Designing a minibinder against a GNAT superfamily protein from Nakamurella

A proline, flanked by a cysteine and a tyrosine at the start of a helix, sits in the middle of this site, with strand residues and a loop nearby. The target is a predicted GNAT superfamily acetyltransferase from Nakamurella, possibly just one domain of it, and the binder is a helical protein of 65 residues. Every structure and every verdict on binding here is computed, not measured.

Target sequence: MLWSTTQSHPDAARRTIRDPLRAALSPGCVTIPDMTGSKGEHVIEHLEAQRRFRLSVDGAEAAVLDYLERPGVRDVTHTYADPRFRGTGAASELVQRVFDDTRARGLKIVPSCPYIPVWVSRHPDEKDLIAR

Starting binder: PDFEDLSKEDQEKVNKIRDYLRYLHREKGLSKEELYEKAKEKVKNWKGTKEKALYFFKPWLEYVD

That proline is the target's Pro114. The binder approaches it with helices 1 and 3, while its N-terminal loop lies along the target's Ala81, Arg86, Tyr115 and Arg122. All mutations are in the binder, and each variant is made from the best design so far and compared with it.

1. The first variant combines F3V and Y63I. Phe3, in the N-terminal loop, rests on the target's Thr79 and Tyr115, and Tyr63, in helix 3, covers its Pro111, Pro117 and Ile130. By the model, this variant is far less likely to bind. It has no reliable placement on the target. Smaller, β-branched side chains may fail to cover what the rings did, though either mutation could be responsible.

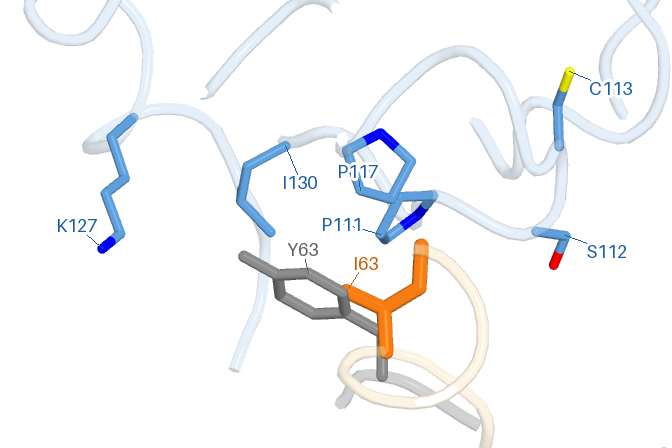
Y63I, overlaid on the earlier pose near the target's Pro111, Pro117 and Ile130, with the old side chain gray, the new one orange and target residues blue. Only one of the repeated predictions is pictured each time, with dashes for its possible hydrogen bonds; some don't hold up in repeat predictions, and the text doesn't count them.

2. D2N and E4H both alter the N-terminal loop. Asp2 hydrogen-bonds to the target's Tyr115 and forms a salt bridge with Arg122, while Glu4 lies against Ala81 and Arg86. The modelled likelihood of binding falls sharply. No trustworthy pose emerges, but removing both negative charges beside the target's arginines is a plausible cause.

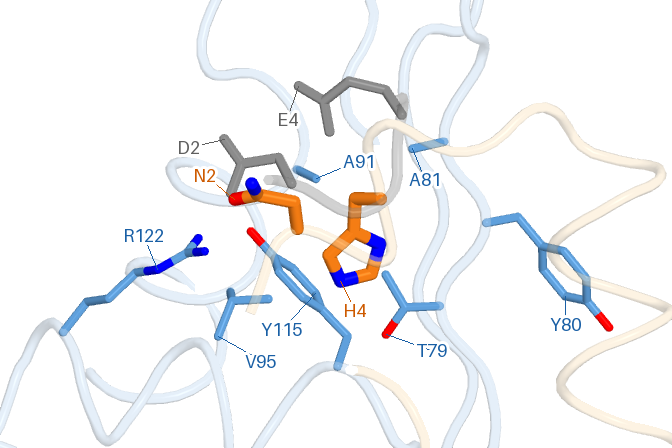
E4H and D2N, overlaid on the earlier pose near the target's Ala81, Tyr115 and Arg122.

3. Next come S7D and R18L. Ser7 only grazes the target's Pro83. Arg18, in helix 1, hydrogen-bonds to His78 and to the backbone of Thr77 and Ser112, and leans on Pro114. The model finds this variant less likely to bind. Asp7 stays marginal, while Leu18 touches the target's Cys113 and Pro114 but cannot hydrogen-bond through its side chain. The binder's Phe56 and Trp60 also lose some contacts. New packing elsewhere apparently cannot replace the arginine's polar network.

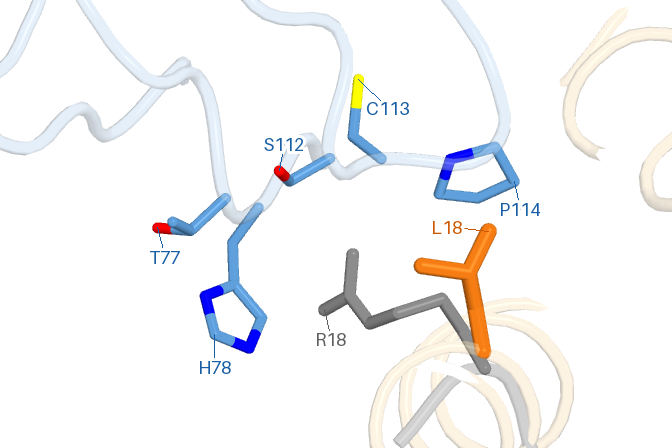
R18L beside the target's Thr77, His78, Ser112, Cys113 and Pro114.

4. F3H and E4M replace the ring that sits on the target's Thr79 and Tyr115 and the glutamate beside Ala81 and Arg86. Binding becomes much less likely in the model. The complex is too uncertain to read. Position 3 turns more polar as position 4 loses its charge, and either could unsettle the loop.

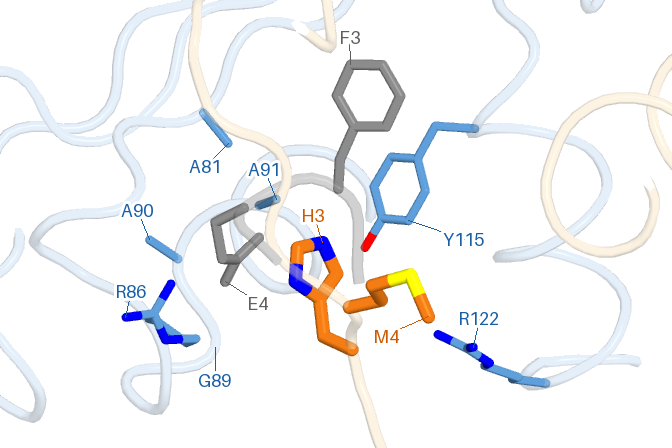
E4M and F3H, overlaid on the earlier pose near the target's Ala81, Arg86 and Tyr115.

5. E4D shortens the glutamate next to the target's Ala81 and Arg86, and V14F enlarges a helix 1 residue touching Pro114. The pair is predicted to be far less likely to bind. The binder shifts: Asp4 hydrogen-bonds to the target's His78, Phe14 still meets Pro114, and the binder's Asp2 leaves Arg122 for Arg86. The shorter acid may lack reach, or the new ring may push the binder out of register.

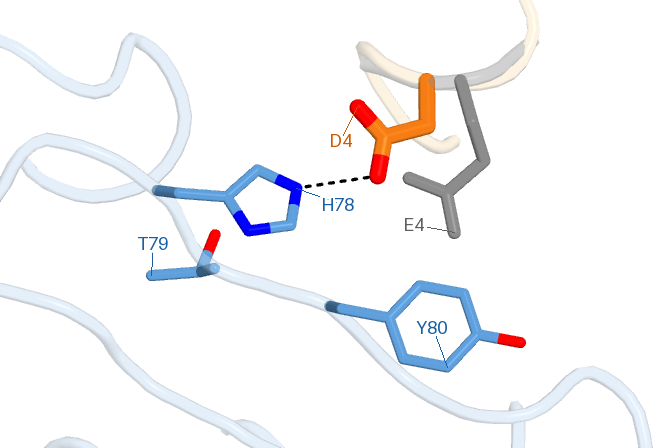
E4D by the target's His78, Thr79 and Tyr80, with the old binder overlaid on the new pose.

6. Here E4D, at the contact with the target's Ala81 and Arg86, is paired with W60N. Trp60, in helix 3, hydrogen-bonds to the target backbone at Pro111 and Ser112 and lies over Pro114 and Pro117. The predicted chance of binding drops steeply, and the model settles on no dependable pose. Asparagine can hydrogen-bond but has no broad face for the prolines, a likely cost on top of any from Asp4.

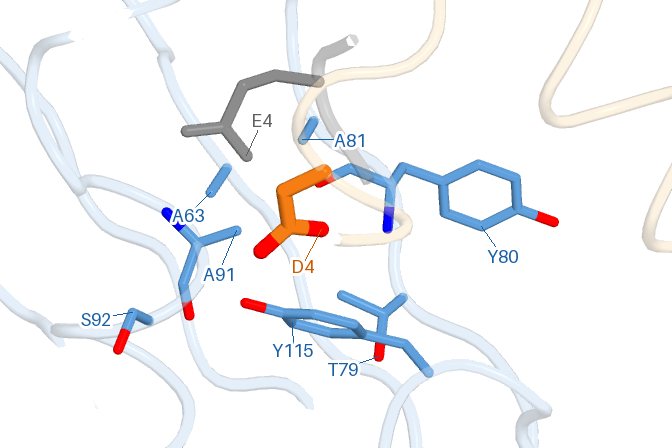
E4D, overlaid on the earlier pose near the target's Thr79, Ala81 and Ala91.

7. F3I puts a branched chain where Phe3 meets the target's Thr79 and Tyr115, and E4K reverses the charge beside Ala81 and Arg86. The model rates this variant far less likely to bind and cannot place it with confidence. Repulsion between Lys4 and the target's Arg86 is a reasonable guess, though the isoleucine may also fit poorly.

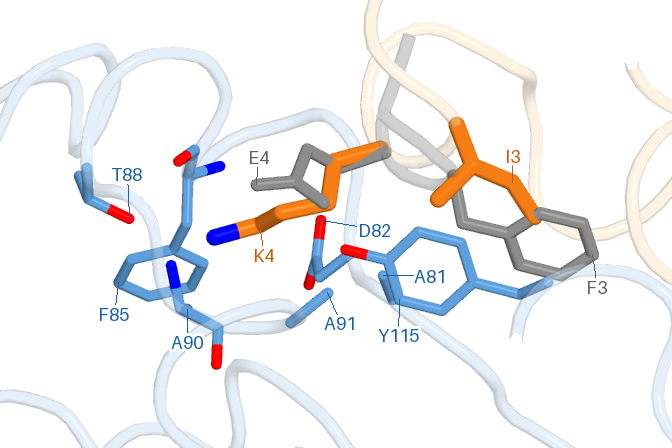
E4K and F3I, overlaid on the earlier pose near the target's Ala81, Phe85 and Tyr115.

8. E4W and V14L add hydrophobic bulk where Glu4 contacts the target's Ala81 and Arg86 and Val14 contacts Pro114. The result is less likely to bind, by the model. Trp4 spreads over the target's Thr79, Tyr80, Ala81, Ala91 and Tyr115, and Leu14 keeps Pro114. However, the binder's Phe3 and Asn15 lose contacts, and its Gln11 loses a hydrogen bond to the target's Ala81 backbone. The indole may gain its surface by crowding out other residues.

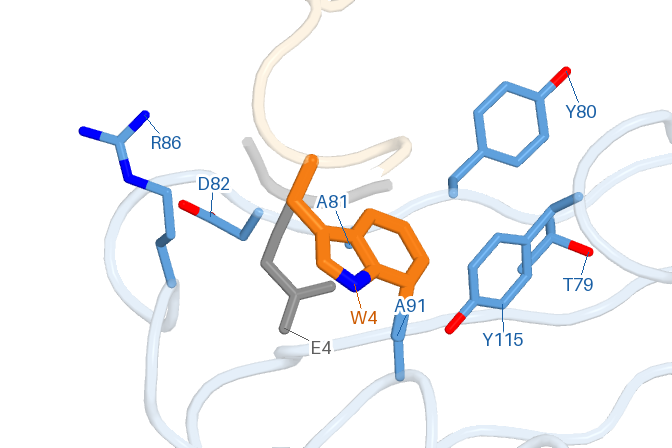
E4W among the target's Thr79, Tyr80, Ala81, Ala91 and Tyr115.

9. N15A and R22P both fall in helix 1, where Asn15 touches the target's His78 and Arg22 hydrogen-bonds to Ser112. Binding is predicted to be much less likely, with no credible pose to inspect. Alanine offers little reach, and proline, lacking a backbone NH, may disrupt the helix itself.

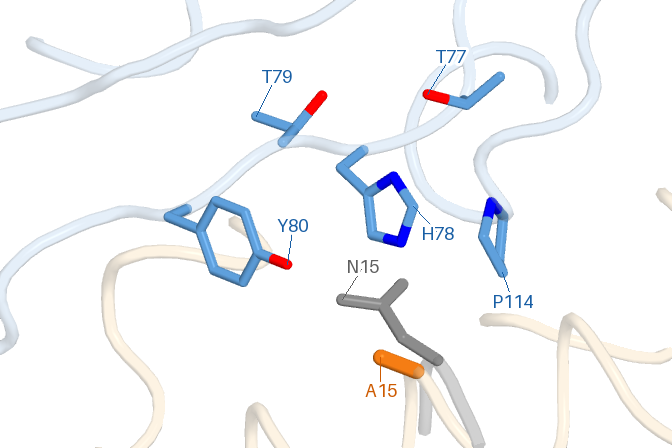
N15A, overlaid on the earlier pose near the target's His78, Thr79 and Tyr80.

10. This variant carries L6H and F56L. Leu6 just brushes the target's Pro83, whereas Phe56, in helix 3, nestles against Pro114, Tyr115 and Val118. By the model, it is less likely to bind. His6 has only a glancing contact with the target's Thr79, and Leu56 retains just Pro114. Incomplete filling of this hydrophobic patch seems the better explanation.

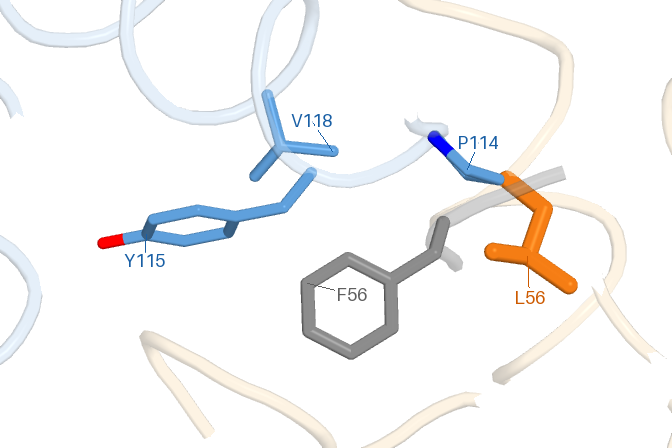
F56L against the target's Pro114, Tyr115 and Val118.

11. P1D changes the first residue, whose backbone hydrogen-bonds to the target's Arg122, and F56V shrinks the ring on Pro114, Tyr115 and Val118. The model makes binding far less likely. Asp1 forms a salt bridge with the target's Arg122, but the binder's Glu4 loses Arg86. Val56 reaches Pro114 and Val118 while missing the target's Tyr115, as leucine did, which suggests that spanning the patch takes a larger side chain.

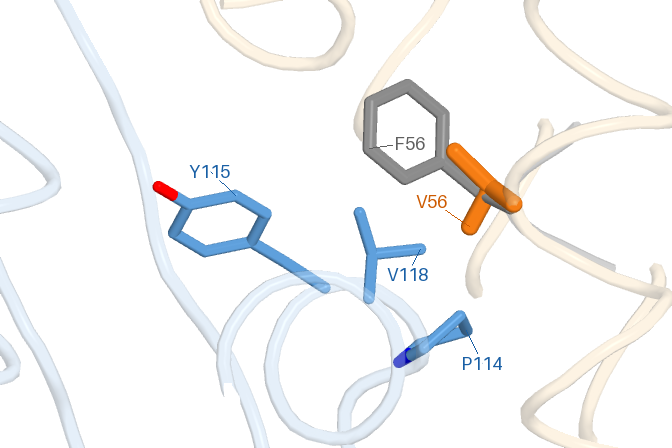
F56V against the target's Pro114, Tyr115 and Val118.

12. F3M exchanges the ring on the target's Thr79 and Tyr115 for a flexible chain, and N15Y enlarges the residue touching His78. This variant is far more likely to bind, by the model, and becomes the best design so far. Met3 keeps the old contacts. Tyr15 packs against the target's His78, Tyr80, Cys113 and Pro114 and hydrogen-bonds to the backbone of Thr79. The binder's Glu4 adds the target's Phe85 and a hydrogen bond to the Ala90 backbone, and its Glu12 reaches Tyr80. Tyrosine plausibly fills space that asparagine left open, though methionine may share the credit.

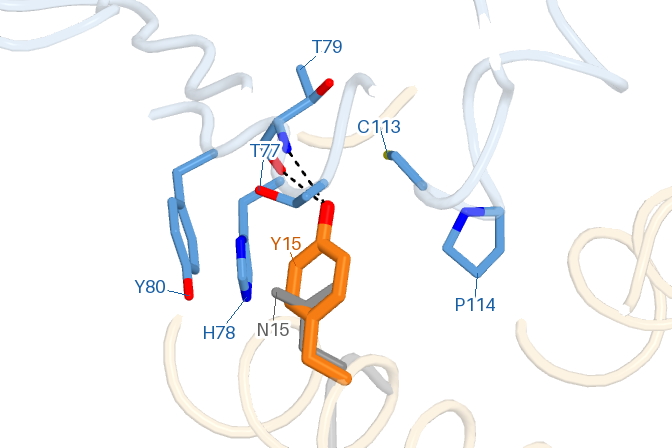
N15Y among the target's His78, Thr79, Tyr80, Cys113 and Pro114.

13. On this new background come Q11T and R18Q. Gln11 hydrogen-bonds to the target's Ala81 backbone, and Arg18 to Thr77, His78 and Ser112 while resting on Pro114. Modelled binding becomes far less likely. Thr11 merely touches the target's Tyr80, Gln18 keeps only Pro114, and the binder's Tyr15 loses Tyr80. Both replacements are polar but probably too short to make the original bonds.

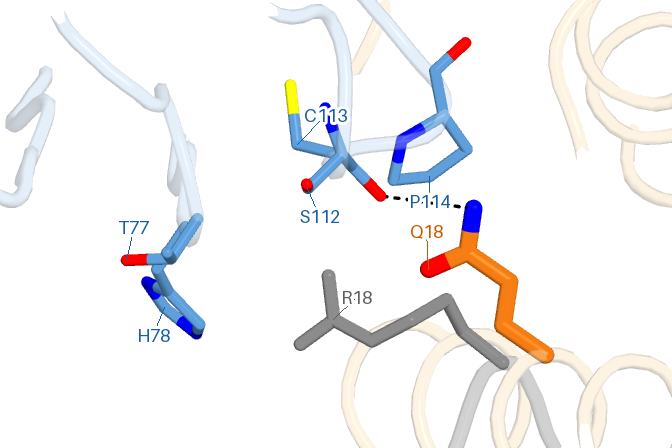
R18Q beside the target's Thr77, His78, Ser112 and Pro114.

14. M3K and E4H return to the loop. Met3 lies on the target's Thr79 and Tyr115, and Glu4 contacts Ala81, Phe85 and Arg86 and bonds to the Ala90 backbone. The variant is much less likely to bind in the model, and its position is unresolved. Adding a positive charge while removing a negative one probably suits this arginine-flanked surface badly.

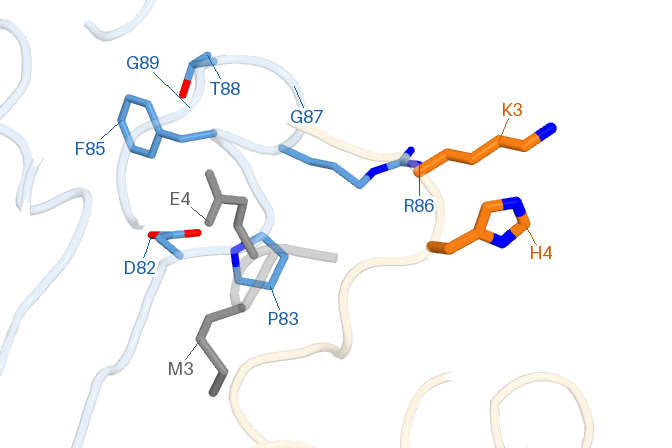
E4H and M3K, overlaid on the earlier pose near the target's Asp82, Phe85 and Arg86.

15. P59E replaces a helix 3 proline touching the target's Pro117, and D65Q changes the last residue, which has no stable contact. The model judges this variant more likely to bind, and both mutations carry forward. Glu59 lies across the target's Pro117 and Val118, while Gln65 skims Arg132. The binder's Met3 trades the target's Thr79 for Ala81, and its Glu4 loses Phe85. Wider packing or a more regular helix without proline could explain the gain.

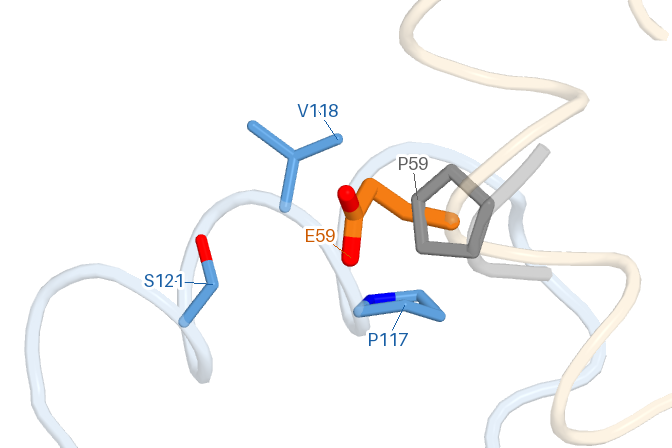
P59E beside the target's Pro117, Val118 and Ser121.

16. L6F and K52L alter peripheral positions: Leu6 scarcely reaches the target's Pro83, and helix 3's Lys52 makes no lasting contact. Binding is more likely, by the model, so this is now the best design so far. Neither new side chain engages the target any further. Elsewhere, the binder's Pro1, Glu4 and Phe56 gain packing with the target's Arg122, Ala91 and Pro114 respectively, while its Asp2 loses the salt bridge to Arg122. The contacts do not clearly explain the improvement.

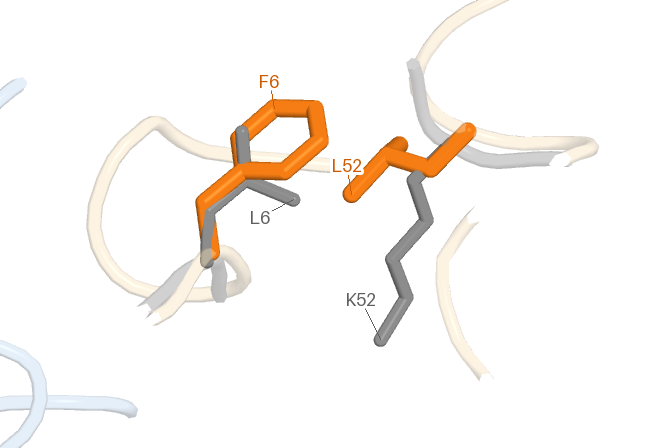
L6F and K52L, with no target residue close enough to be drawn.

17. D5W replaces a loop aspartate that forms a salt bridge with the target's Arg86. Y55L replaces a helix 3 tyrosine that rests on Val118 and hydrogen-bonds to Ser121. The predicted likelihood of binding falls a long way. The pose shifts, with Trp5 landing on the target's Val118 and Leu55 holding no steady contact. The binder's Asp2 and Glu4 lose the target's Tyr115 and Ala81 respectively. Removing polar anchors on opposite sides of the site may let the binder slide.

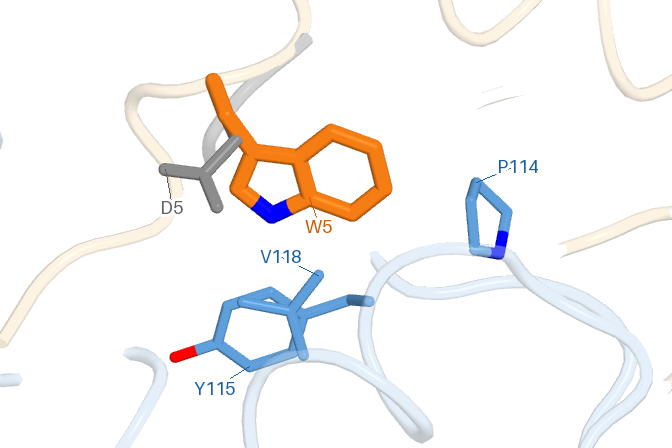
D5W by the target's Pro114, Tyr115 and Val118, with the old binder overlaid on the new pose.

The best design overall is variant 16, carrying F3M, L6F, N15Y, K52L, P59E and D65Q. The model finds it far more likely to bind than the starting design and is confident of its interface.

Final binder: PDMEDFSKEDQEKVYKIRDYLRYLHREKGLSKEELYEKAKEKVKNWKGTKELALYFFKEWLEYVQ

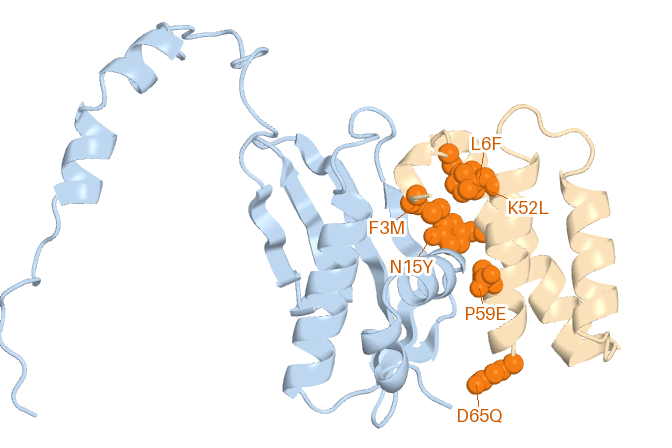
The whole final complex, with the target pale blue, the binder pale orange and side chains that differ from the start as orange spheres.

Because mutations always come in pairs, the preference at any single position is an inference. The predictions favor aromatic coverage of the target's proline-rich surface. The binder's Phe56 spans Pro114, Tyr115 and Val118, its Trp60 covers Pro114 and Pro117 while bonding to nearby target backbone, and its Tyr55 and Tyr63 flank them. Glutamate at binder position 59 extends this packing.

In helix 1, the predictions favor side chains long enough to hydrogen-bond to the target's backbone: Gln11 to Ala81, Tyr15 to Thr79, and Arg18 to Thr77 and Ser112. The binder's Tyr15 also bridges the target's strand and Pro114, and it accompanies the largest predicted gain.

In the binder's N-terminal loop, they favor methionine at position 3 and acidic residues around it: Asp2 by the target's Tyr115, and Glu4 and Asp5 by its Arg86. Every variant replacing Glu4 is predicted to do worse, even with aspartate. The changes to avoid, by these predictions, are adding positive charge to this loop, shrinking the helix 3 aromatics, putting proline into helix 1, and trading buried hydrogen bonds for hydrophobic bulk.